The target is a DUF503 domain-containing protein from Spongiactinospora.

Target sequence: MDDMTARDRAHLKALRSTFSDWRIEIVDGRWQAARRTPPTPRHQEQGVAAVLTCEGPLDLAAALTGQVARTAAARSPDIRLPCATACLEDPPPTAN

Starting antibody Fv, numbered sequentially along each chain: VH: QVQLKQSGAELMKPGASVKISCKATGYTSTFSAIEWVKQRPGHGLEWIGEIFPGYRDTNYNEKFKGKATLTADTSSNTAYMQLSSLTSEDSAVYYCARPQFPFGSSNPEDKKSFWGQGTSVTVSS VL: DIQLTQSPASLSASVGETVTITCRASGNIGSGLAWYQQKQGKSPQLLVYNANTLADGVPSRFSGSGSGTQYSLKINSLQPEDFGNYYCQHLRSYPYTFGGGTKLELK

Structure prediction before any mutation:
Amino acid sequence: MDDMTARDRAHLKALRSTFSDWRIEIVDGRWQAARRTPPTPRHQEQGVAAVLTCEGPLDLAAALTGQVARTAAARSPDIRLPCATACLEDPPPTAN
Amino acid sequence: QVQLKQSGAELMKPGASVKISCKATGYTSTFSAIEWVKQRPGHGLEWIGEIFPGYRDTNYNEKFKGKATLTADTSSNTAYMQLSSLTSEDSAVYYCARPQFPFGSSNPEDKKSFWGQGTSVTVSS
Amino acid sequence: DIQLTQSPASLSASVGETVTITCRASGNIGSGLAWYQQKQGKSPQLLVYNANTLADGVPSRFSGSGSGTQYSLKINSLQPEDFGNYYCQHLRSYPYTFGGGTKLELK
Repeated sequence: MDDMTARDRAHLKALRSTFSDWRIEIVDGRWQAARRTPPTPRHQEQGVAAVLTCEGPLDLAAALTGQVARTAAARSPDIRLPCATACLEDPPPTAN
Repeated sequence: QVQLKQSGAELMKPGASVKISCKATGYTSTFSAIEWVKQRPGHGLEWIGEIFPGYRDTNYNEKFKGKATLTADTSSNTAYMQLSSLTSEDSAVYYCARPQFPFGSSNPEDKKSFWGQGTSVTVSS
Repeated sequence: DIQLTQSPASLSASVGETVTITCRASGNIGSGLAWYQQKQGKSPQLLVYNANTLADGVPSRFSGSGSGTQYSLKINSLQPEDFGNYYCQHLRSYPYTFGGGTKLELK
């Protein structure tokens, strides 16, 4: 119920400070990140998600790292980064 | 397979400082923690603190603030603990560990716990 | 800080017996309790996490139970390799305090 460890609280704090463009919460035991600014159509073409839902903090950190890379790549229409993650993305990534 | 290899035994004089290394080999998440534990004969195990190398965050047992300093070098997958102003009370075996993260990882190695072999520090009296 | 009191501090038993080690917390730690085994000259090894879940590779003769402030580690049908030291640790809040340990010896 409220069995969150001190290590989980430290992870949440670190995630929030590292990925400040995202609102990060634990909802029903799942780690969610939502962009504070919705992705543009250009971002969506590069597979930038609006929401990520992960089972835990390690998967969320990896997914957010990938999202930062996809967002940076959106400045170049000819560049498309691979998208692989253990998290549920909304919208889901475009098939290769 | 994750392995943690610690630096070798240290014989130190009172008042000196010592730095113990803990090198991780094999798979590990850059966002996992490395924690440090002290064991003196007859005193059991004491938790010193932890470092999250990917975030560069540390959390200390208040008892060890000012005594222990935790750092990490992500490029070499090595964590460090420095002990300052050594006294005979600092004579112990020091372990590093990569704790399990039983929830929220797709990699089964993250769900396991790994310990270094320990580093003996002896402070002469 | 939350303190953990283990009992007994020392225990003698024969192979094949069933033993129980207890860990009492000075405050509510919920399910945030782990058990470790340490054989002489070796690093600690995780046995149980989340109060009642066996770590990978741990024999089923080990079991953990408890909640709130009272926890137990039970070892059924003791084997020669089970002798050594046992520690509980809480993960509720910093610092992650260990219990004082229980030495399990062959009678």

All structures and binding changes here are computed predictions, not laboratory measurements.

## Design 1

Problem: What does light-chain L91F, in CDR-L3, do to binding?

Solution: It brings a large predicted loss. In the starting design, which remains the incumbent (the best so far), light-chain Leu91 makes a backbone-to-backbone hydrogen bond with target Ala6. Phenylalanine has the same backbone, but its rigid ring may push the loop out of place. The variant cannot be placed reliably on the target, so this is only an inference.

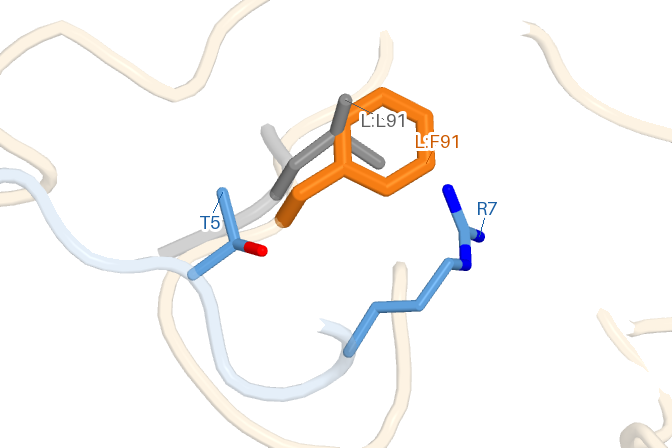
Light-chain L91F beside target Thr5 and Arg7, with the old side chain gray, the new one orange and target residues blue. Here and below, any dashes link polar atoms that lie close in one sampled model; some don't hold up in repeat predictions, and the text doesn't count them.

## Design 2

Problem: How does heavy-chain S32F/E35Q/G104S, spanning CDR-H1 and CDR-H3, compare with the incumbent?

Solution: It is predicted to bind much more weakly. In the incumbent's heavy chain, Ser32 grazes target Leu58, Glu35 forms a salt bridge with target Arg7, and Gly104 pairs its backbone with that of target Asp59. Glutamine removes the bridging charge and phenylalanine may crowd the site, but no dependable structure emerges and no single edit can be blamed.

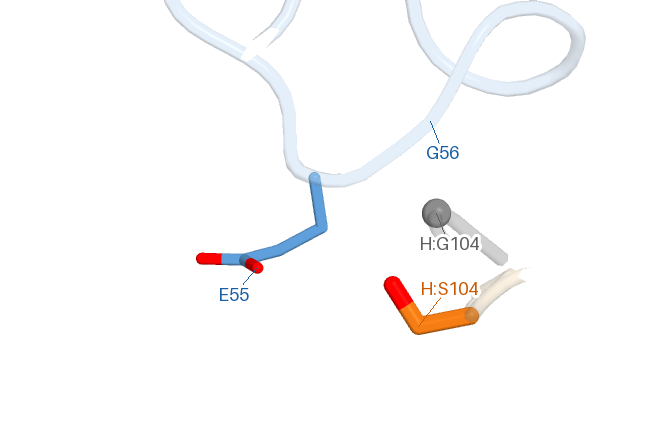
Heavy-chain G104S with target Glu55 and Gly56.

## Design 3

Problem: What follows from heavy-chain E50Y/F52S, both in CDR-H2?

Solution: A large predicted loss follows. Heavy-chain Glu50 provides another salt bridge to target Arg7, while heavy-chain Phe52 rests against target Arg7, Ala10 and His11. Tyrosine cannot supply the charge, and serine is too small to cover the ring's surface. Either could account for the result, though the variant's own contacts are uncertain.

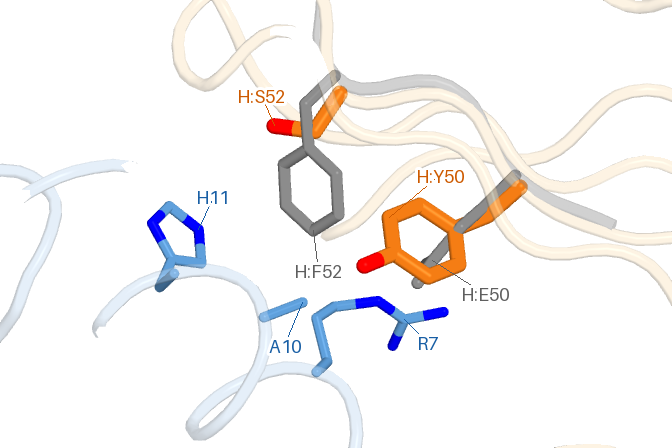
Heavy-chain E50Y/F52S, superimposed on the earlier design's pose, with target Arg7, Ala10 and His11.

## Design 4

Problem: How does binding respond to light-chain R92S/Y94W in CDR-L3?

Solution: The design is predicted to bind more weakly. Light-chain Arg92 hydrogen-bonds to the backbone of target Asp2 and uses its own backbone to bond with target Ala6 and Arg9. Light-chain Tyr94 lies against target Ala6 and bonds to its backbone. Serine's short reach and tryptophan's lack of a hydroxyl may unsettle this network, but the new arrangement is unresolved.

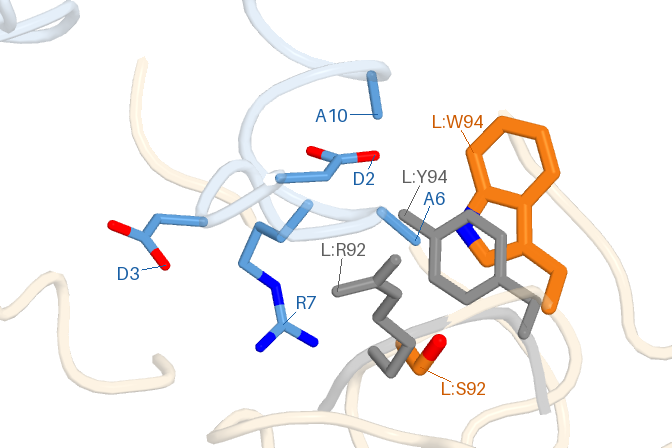
Light-chain R92S/Y94W with target Asp2, Asp3, Ala6, Arg7 and Ala10.

## Design 5

Problem: What is the effect of light-chain S31G in CDR-L1?

Solution: The result is a predicted loss. Light-chain Ser31 only brushes target Asp3, and the variant has no trustworthy placement, so the contacts explain little. Glycine may leave the loop too flexible.

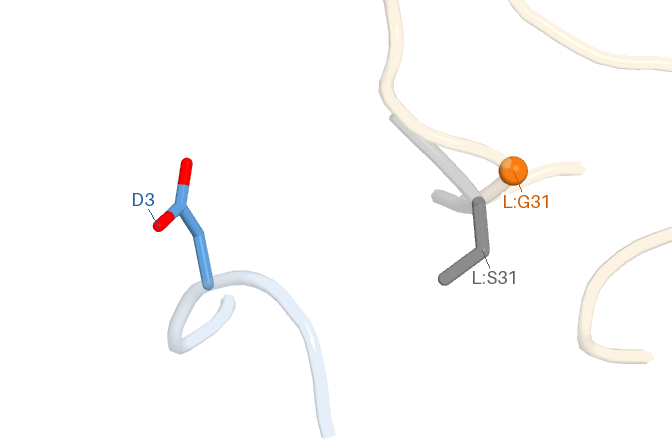
Light-chain S31G with target Asp3.

## Design 6

Problem: How does heavy-chain S32V, a single edit in CDR-H1, fare?

Solution: Predicted binding is far weaker. Heavy-chain Ser32 has only marginal contact with target Leu58, which does not explain so large an effect, and the valine's contacts cannot be established. Valine might seem a natural partner for leucine, but this position may need serine's small size or its hydroxyl to support the loop.

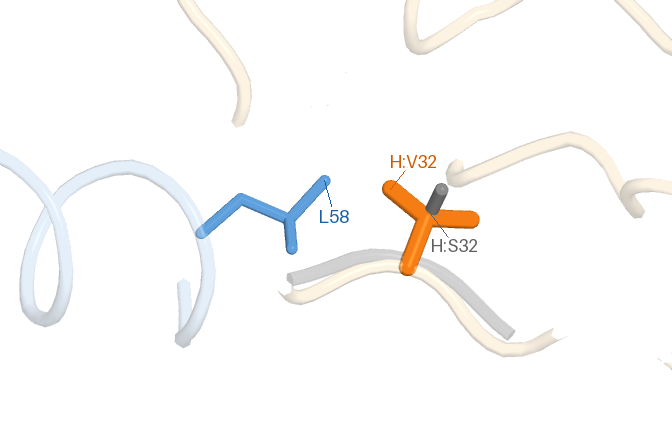
Heavy-chain S32V with target Leu58.

## Design 7

Problem: What happens when heavy-chain G54V/F101E, in CDR-H2 and CDR-H3, joins light-chain G32N in CDR-L1?

Solution: The design is predicted to bind more tightly and becomes the incumbent, carrying all three edits forward. Heavy-chain Phe101 lies against target Arg7 and Leu58. The glutamate replacing it keeps the Leu58 contact and hydrogen-bonds to target His11, despite the like charge of nearby target Asp8. Meanwhile, heavy-chain Tyr55 gives up its hydrogen bond to target His11 and its packing against His11 and Leu15.

Light-chain Asn32 reaches target Thr5, where glycine makes no lasting contact. Heavy-chain position 54 has no steady contact before or after. The new contacts plausibly help, but the gain belongs to the combination.

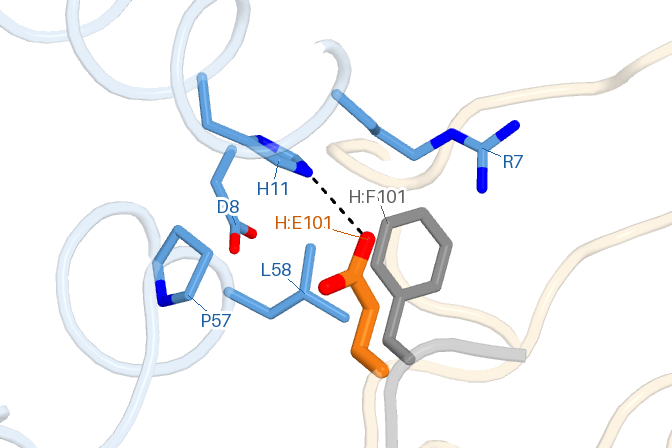
Heavy-chain F101E with target Arg7, Asp8, His11, Pro57 and Leu58.

## Design 8

Problem: Where does heavy-chain S32R/E50N/S106N, with an edit in each heavy-chain CDR, stand against the new incumbent?

Solution: It shows a large predicted loss. Asparagine at heavy-chain position 50 cannot keep the salt bridge to target Arg7, and arginine adds bulk and charge beside target Leu58. Heavy-chain Ser106 bonds to target Asp59 through its backbone, which asparagine could in principle preserve. The modelled complex is too uncertain to show which edit matters.

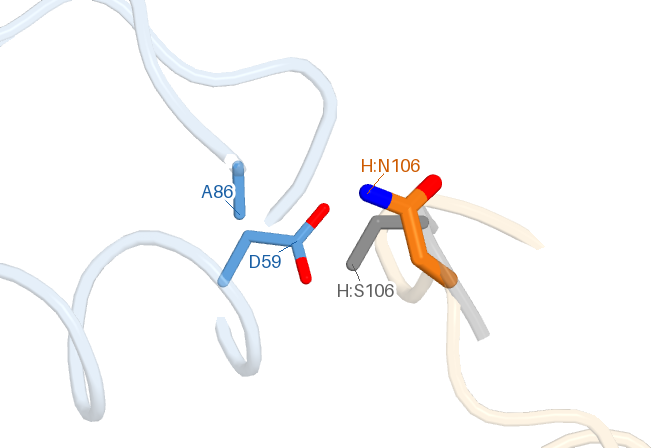
Heavy-chain S106N with target Asp59 and Ala86.

## Design 9

Problem: What does heavy-chain F31L/E50V/S106A, across the same three loops, do?

Solution: Much weaker binding is predicted. In the incumbent's heavy chain, Phe31 covers target Ala61, Glu50 pairs with target Arg7, and the Ser106 backbone bonds to target Asp59. The new contacts are unknown. Tyrosine, asparagine and valine at heavy-chain position 50 all accompany large losses, suggesting that the negative charge matters, although none is tested alone.

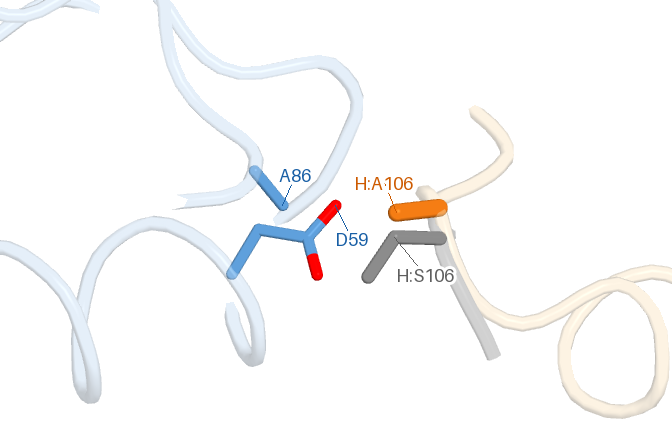
Heavy-chain S106A with target Asp59 and Ala86.

## Design 10

Problem: How does heavy-chain F52H/E101Q, in CDR-H2 and CDR-H3, affect binding?

Solution: The predicted loss is large. Both replaced residues meet target His11, heavy-chain Phe52 through packing and heavy-chain Glu101 through a hydrogen bond. Glutamine removes the like charge near target Asp8, yet the pair still does poorly. The more polar histidine may pack less well, or glutamine may alter the hydrogen bond. No reliable structure distinguishes these possibilities.

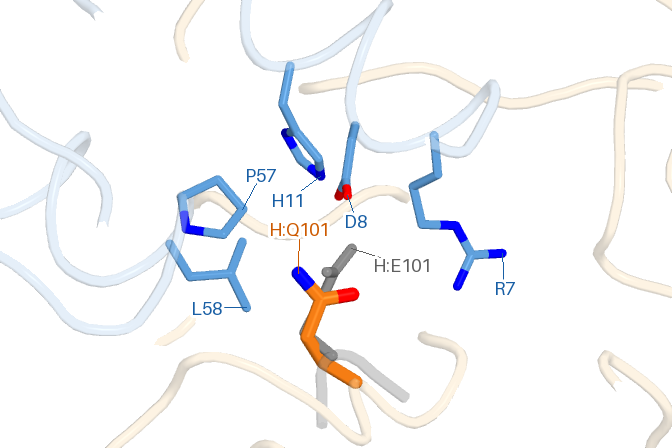
Heavy-chain E101Q with target Arg7, Asp8, His11, Pro57 and Leu58.

## Design 11

Problem: What comes of light-chain S93V in CDR-L3?

Solution: It yields a predicted gain and is kept in the incumbent. Serine and valine both merely skim target Ala6 and Arg9, so local contacts do not explain it. Elsewhere, heavy-chain Gly104 gains a backbone-to-backbone hydrogen bond with target Leu58, and heavy-chain Ser105 gains a hydrogen bond to target Asp59. The branched valine may steady its loop and subtly change how the target sits across both chains.

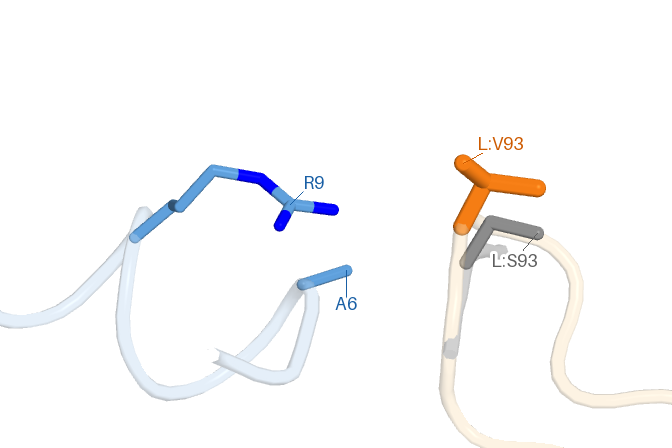
Light-chain S93V with target Ala6 and Arg9.

## Design 12

Problem: How does heavy-chain G104Y in CDR-H3 fare together with light-chain N32G in CDR-L1?

Solution: The pair is predicted to bind more weakly. Heavy-chain Gly104 has backbone hydrogen bonds with target Leu58 and Asp59, whereas tyrosine only grazes target Glu55, Gly56 and Pro57. Removing light-chain Asn32 sacrifices packing against target Thr5 and a bond to the backbone of target Asp3. Light-chain Ser31 now bonds to that aspartate and heavy-chain Tyr55 reaches target Thr18, apparently without making up the difference.

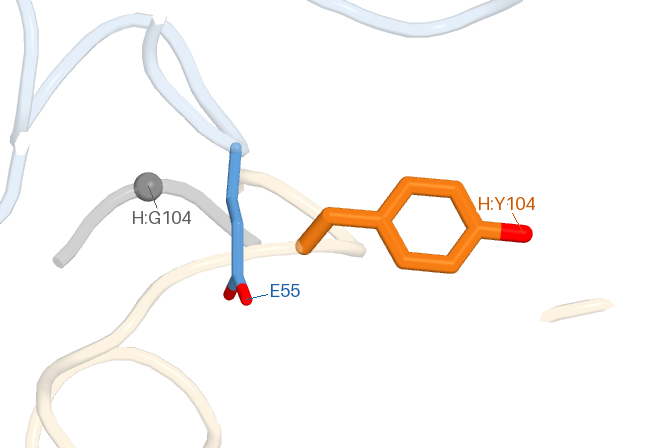
Heavy-chain G104Y with target Glu55, the earlier binder superimposed on the new pose.

## Design 13

Problem: What results from heavy-chain S29R/Y55F, in CDR-H1 and CDR-H2, with light-chain N32Q in CDR-L1?

Solution: Predicted binding falls sharply. In the incumbent, heavy-chain Ser29 meets target Leu58, heavy-chain Tyr55 meets target Ala14, and light-chain Asn32 engages target Asp3 and Thr5. Arginine may fit poorly beside the leucine, and glutamine may overshoot asparagine's hydrogen bond, while phenylalanine loses only a hydroxyl. With the variant's placement in doubt, these remain guesses.

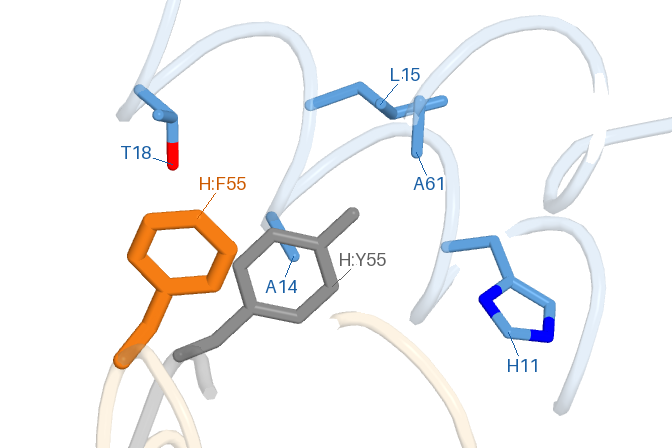
Heavy-chain Y55F with target His11, Ala14, Leu15, Thr18 and Ala61.

## Design 14

Problem: What is the effect of heavy-chain F103R in CDR-H3 with light-chain Y96L in CDR-L3?

Solution: Tighter binding is predicted, and both edits enter the incumbent. The edited sites do not explain why. Heavy-chain Phe103 has a backbone bond with target Gly56, while arginine only brushes target Gly29, Trp31, Glu55 and Gly56. Light-chain Tyr96 presses against target Ala6 and Arg7 and bonds to the latter's backbone, while leucine hardly reaches either.

Elsewhere, heavy-chain Glu101 gains packing against target His11, light-chain Arg92 bonds to the backbone of target Met4, and light-chain Tyr94 meets target Ala10. Heavy-chain Gly104 and Ser105 lose contacts with target Leu58. The target may settle into a better overall fit, but neither edit can be credited alone.

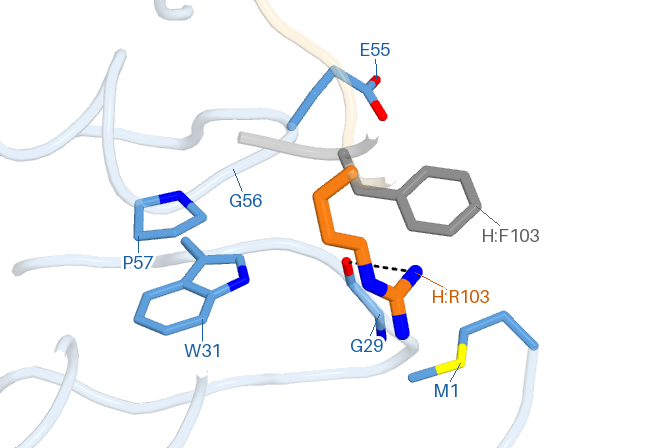
Heavy-chain F103R with target Gly29, Trp31, Glu55 and Gly56.

## Design 15

Problem: How does heavy-chain G104H, in CDR-H3, compare with the incumbent?

Solution: Predicted binding is essentially unchanged, and the incumbent stays. Heavy-chain Gly104 now pairs its backbone with that of target Gly56, whereas histidine makes only glancing contact with target Asp59. In this setting the backbone bond seems dispensable, and a larger side chain appears to be tolerated.

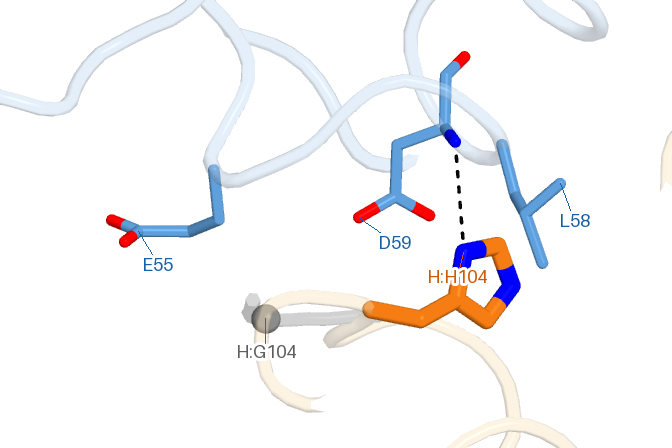
Heavy-chain G104H with target Glu55, Leu58 and Asp59.

## Design 16

Problem: What happens with heavy-chain S32R/S105G, in CDR-H1 and CDR-H3, plus light-chain L96W in CDR-L3?

Solution: The outcome is a large predicted loss. Yet heavy-chain Arg32 packs against target Leu58, light-chain Trp96 meets target Arg7, and heavy-chain Glu101 trades its proximity to target Asp8 for a salt bridge with Arg7. Heavy-chain position 105 remains peripheral. Heavy-chain Ser29 and Pro99, however, lose their packing against target Leu58 and Arg7, respectively. The contacts do not readily explain the loss, though the bulkier residues may distort the fit.

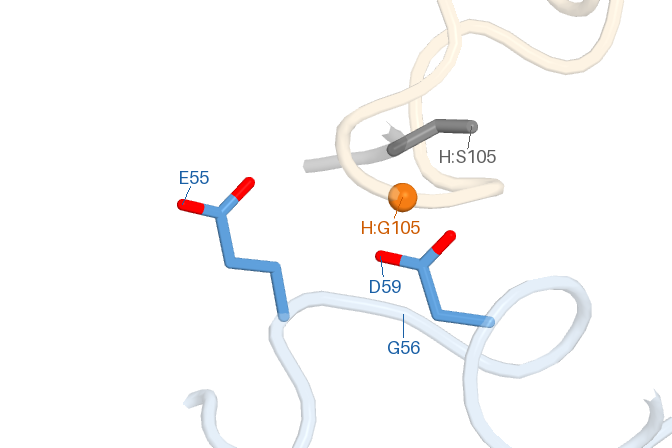
Heavy-chain S105G with target Glu55, Gly56 and Asp59.

## What the predictions favor

Design 14 is the best overall and is predicted to bind far more tightly than the start. It carries heavy-chain G54V/F101E/F103R and light-chain G32N/S93V/Y96L.

Final sequence: VH: QVQLKQSGAELMKPGASVKISCKATGYTSTFSAIEWVKQRPGHGLEWIGEIFPVYRDTNYNEKFKGKATLTADTSSNTAYMQLSSLTSEDSAVYYCARPQEPRGSSNPEDKKSFWGQGTSVTVSS VL: DIQLTQSPASLSASVGETVTITCRASGNIGSNLAWYQQKQGKSPQLLVYNANTLADGVPSRFSGSGSGTQYSLKINSLQPEDFGNYYCQHLRVYPLTFGGGTKLELK

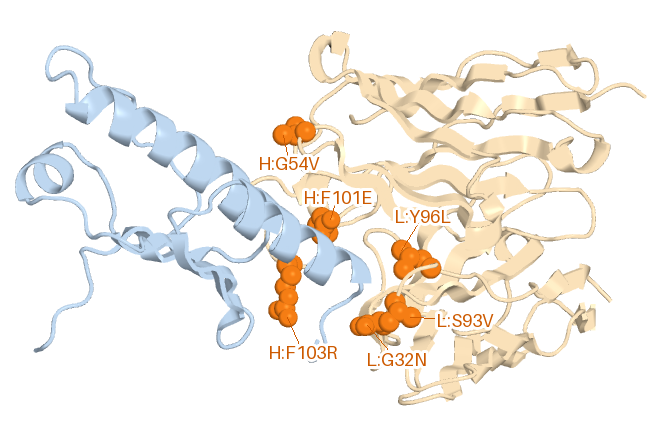
The whole final complex, with the target pale blue, the binder pale orange and side chains that differ from the start as orange spheres.

The predictions favor acidic partners for target Arg7 at heavy-chain Glu35 and Glu50, with nonpolar packing from heavy-chain Phe52 and Pro99. Along the same helix, they favor a hydrogen-bond partner for target His11 at heavy-chain Glu101 and an aromatic ring over target Ala14 and Thr18 at heavy-chain Tyr55. Light-chain Leu91 and Arg92 hold target Ala6 through backbone bonds, supported by packing from light-chain Asn32 and Tyr94. Light-chain Val93 is the only edit with a predicted gain on its own.

On the target's other contacted helix, heavy-chain Ser29, Glu101 and Asp110 surround target Leu58, heavy-chain Phe31 covers target Ala61 and Ala62, and the small, polar heavy-chain Ser106 bonds to target Asp59.

Single edits argue against phenylalanine at light-chain position 91, glycine at light-chain position 31 and valine at heavy-chain position 32, where every larger replacement for serine accompanies a large predicted loss. Combined edits suggest, less directly, keeping both acids around target Arg7 and the phenyl ring at heavy-chain position 52.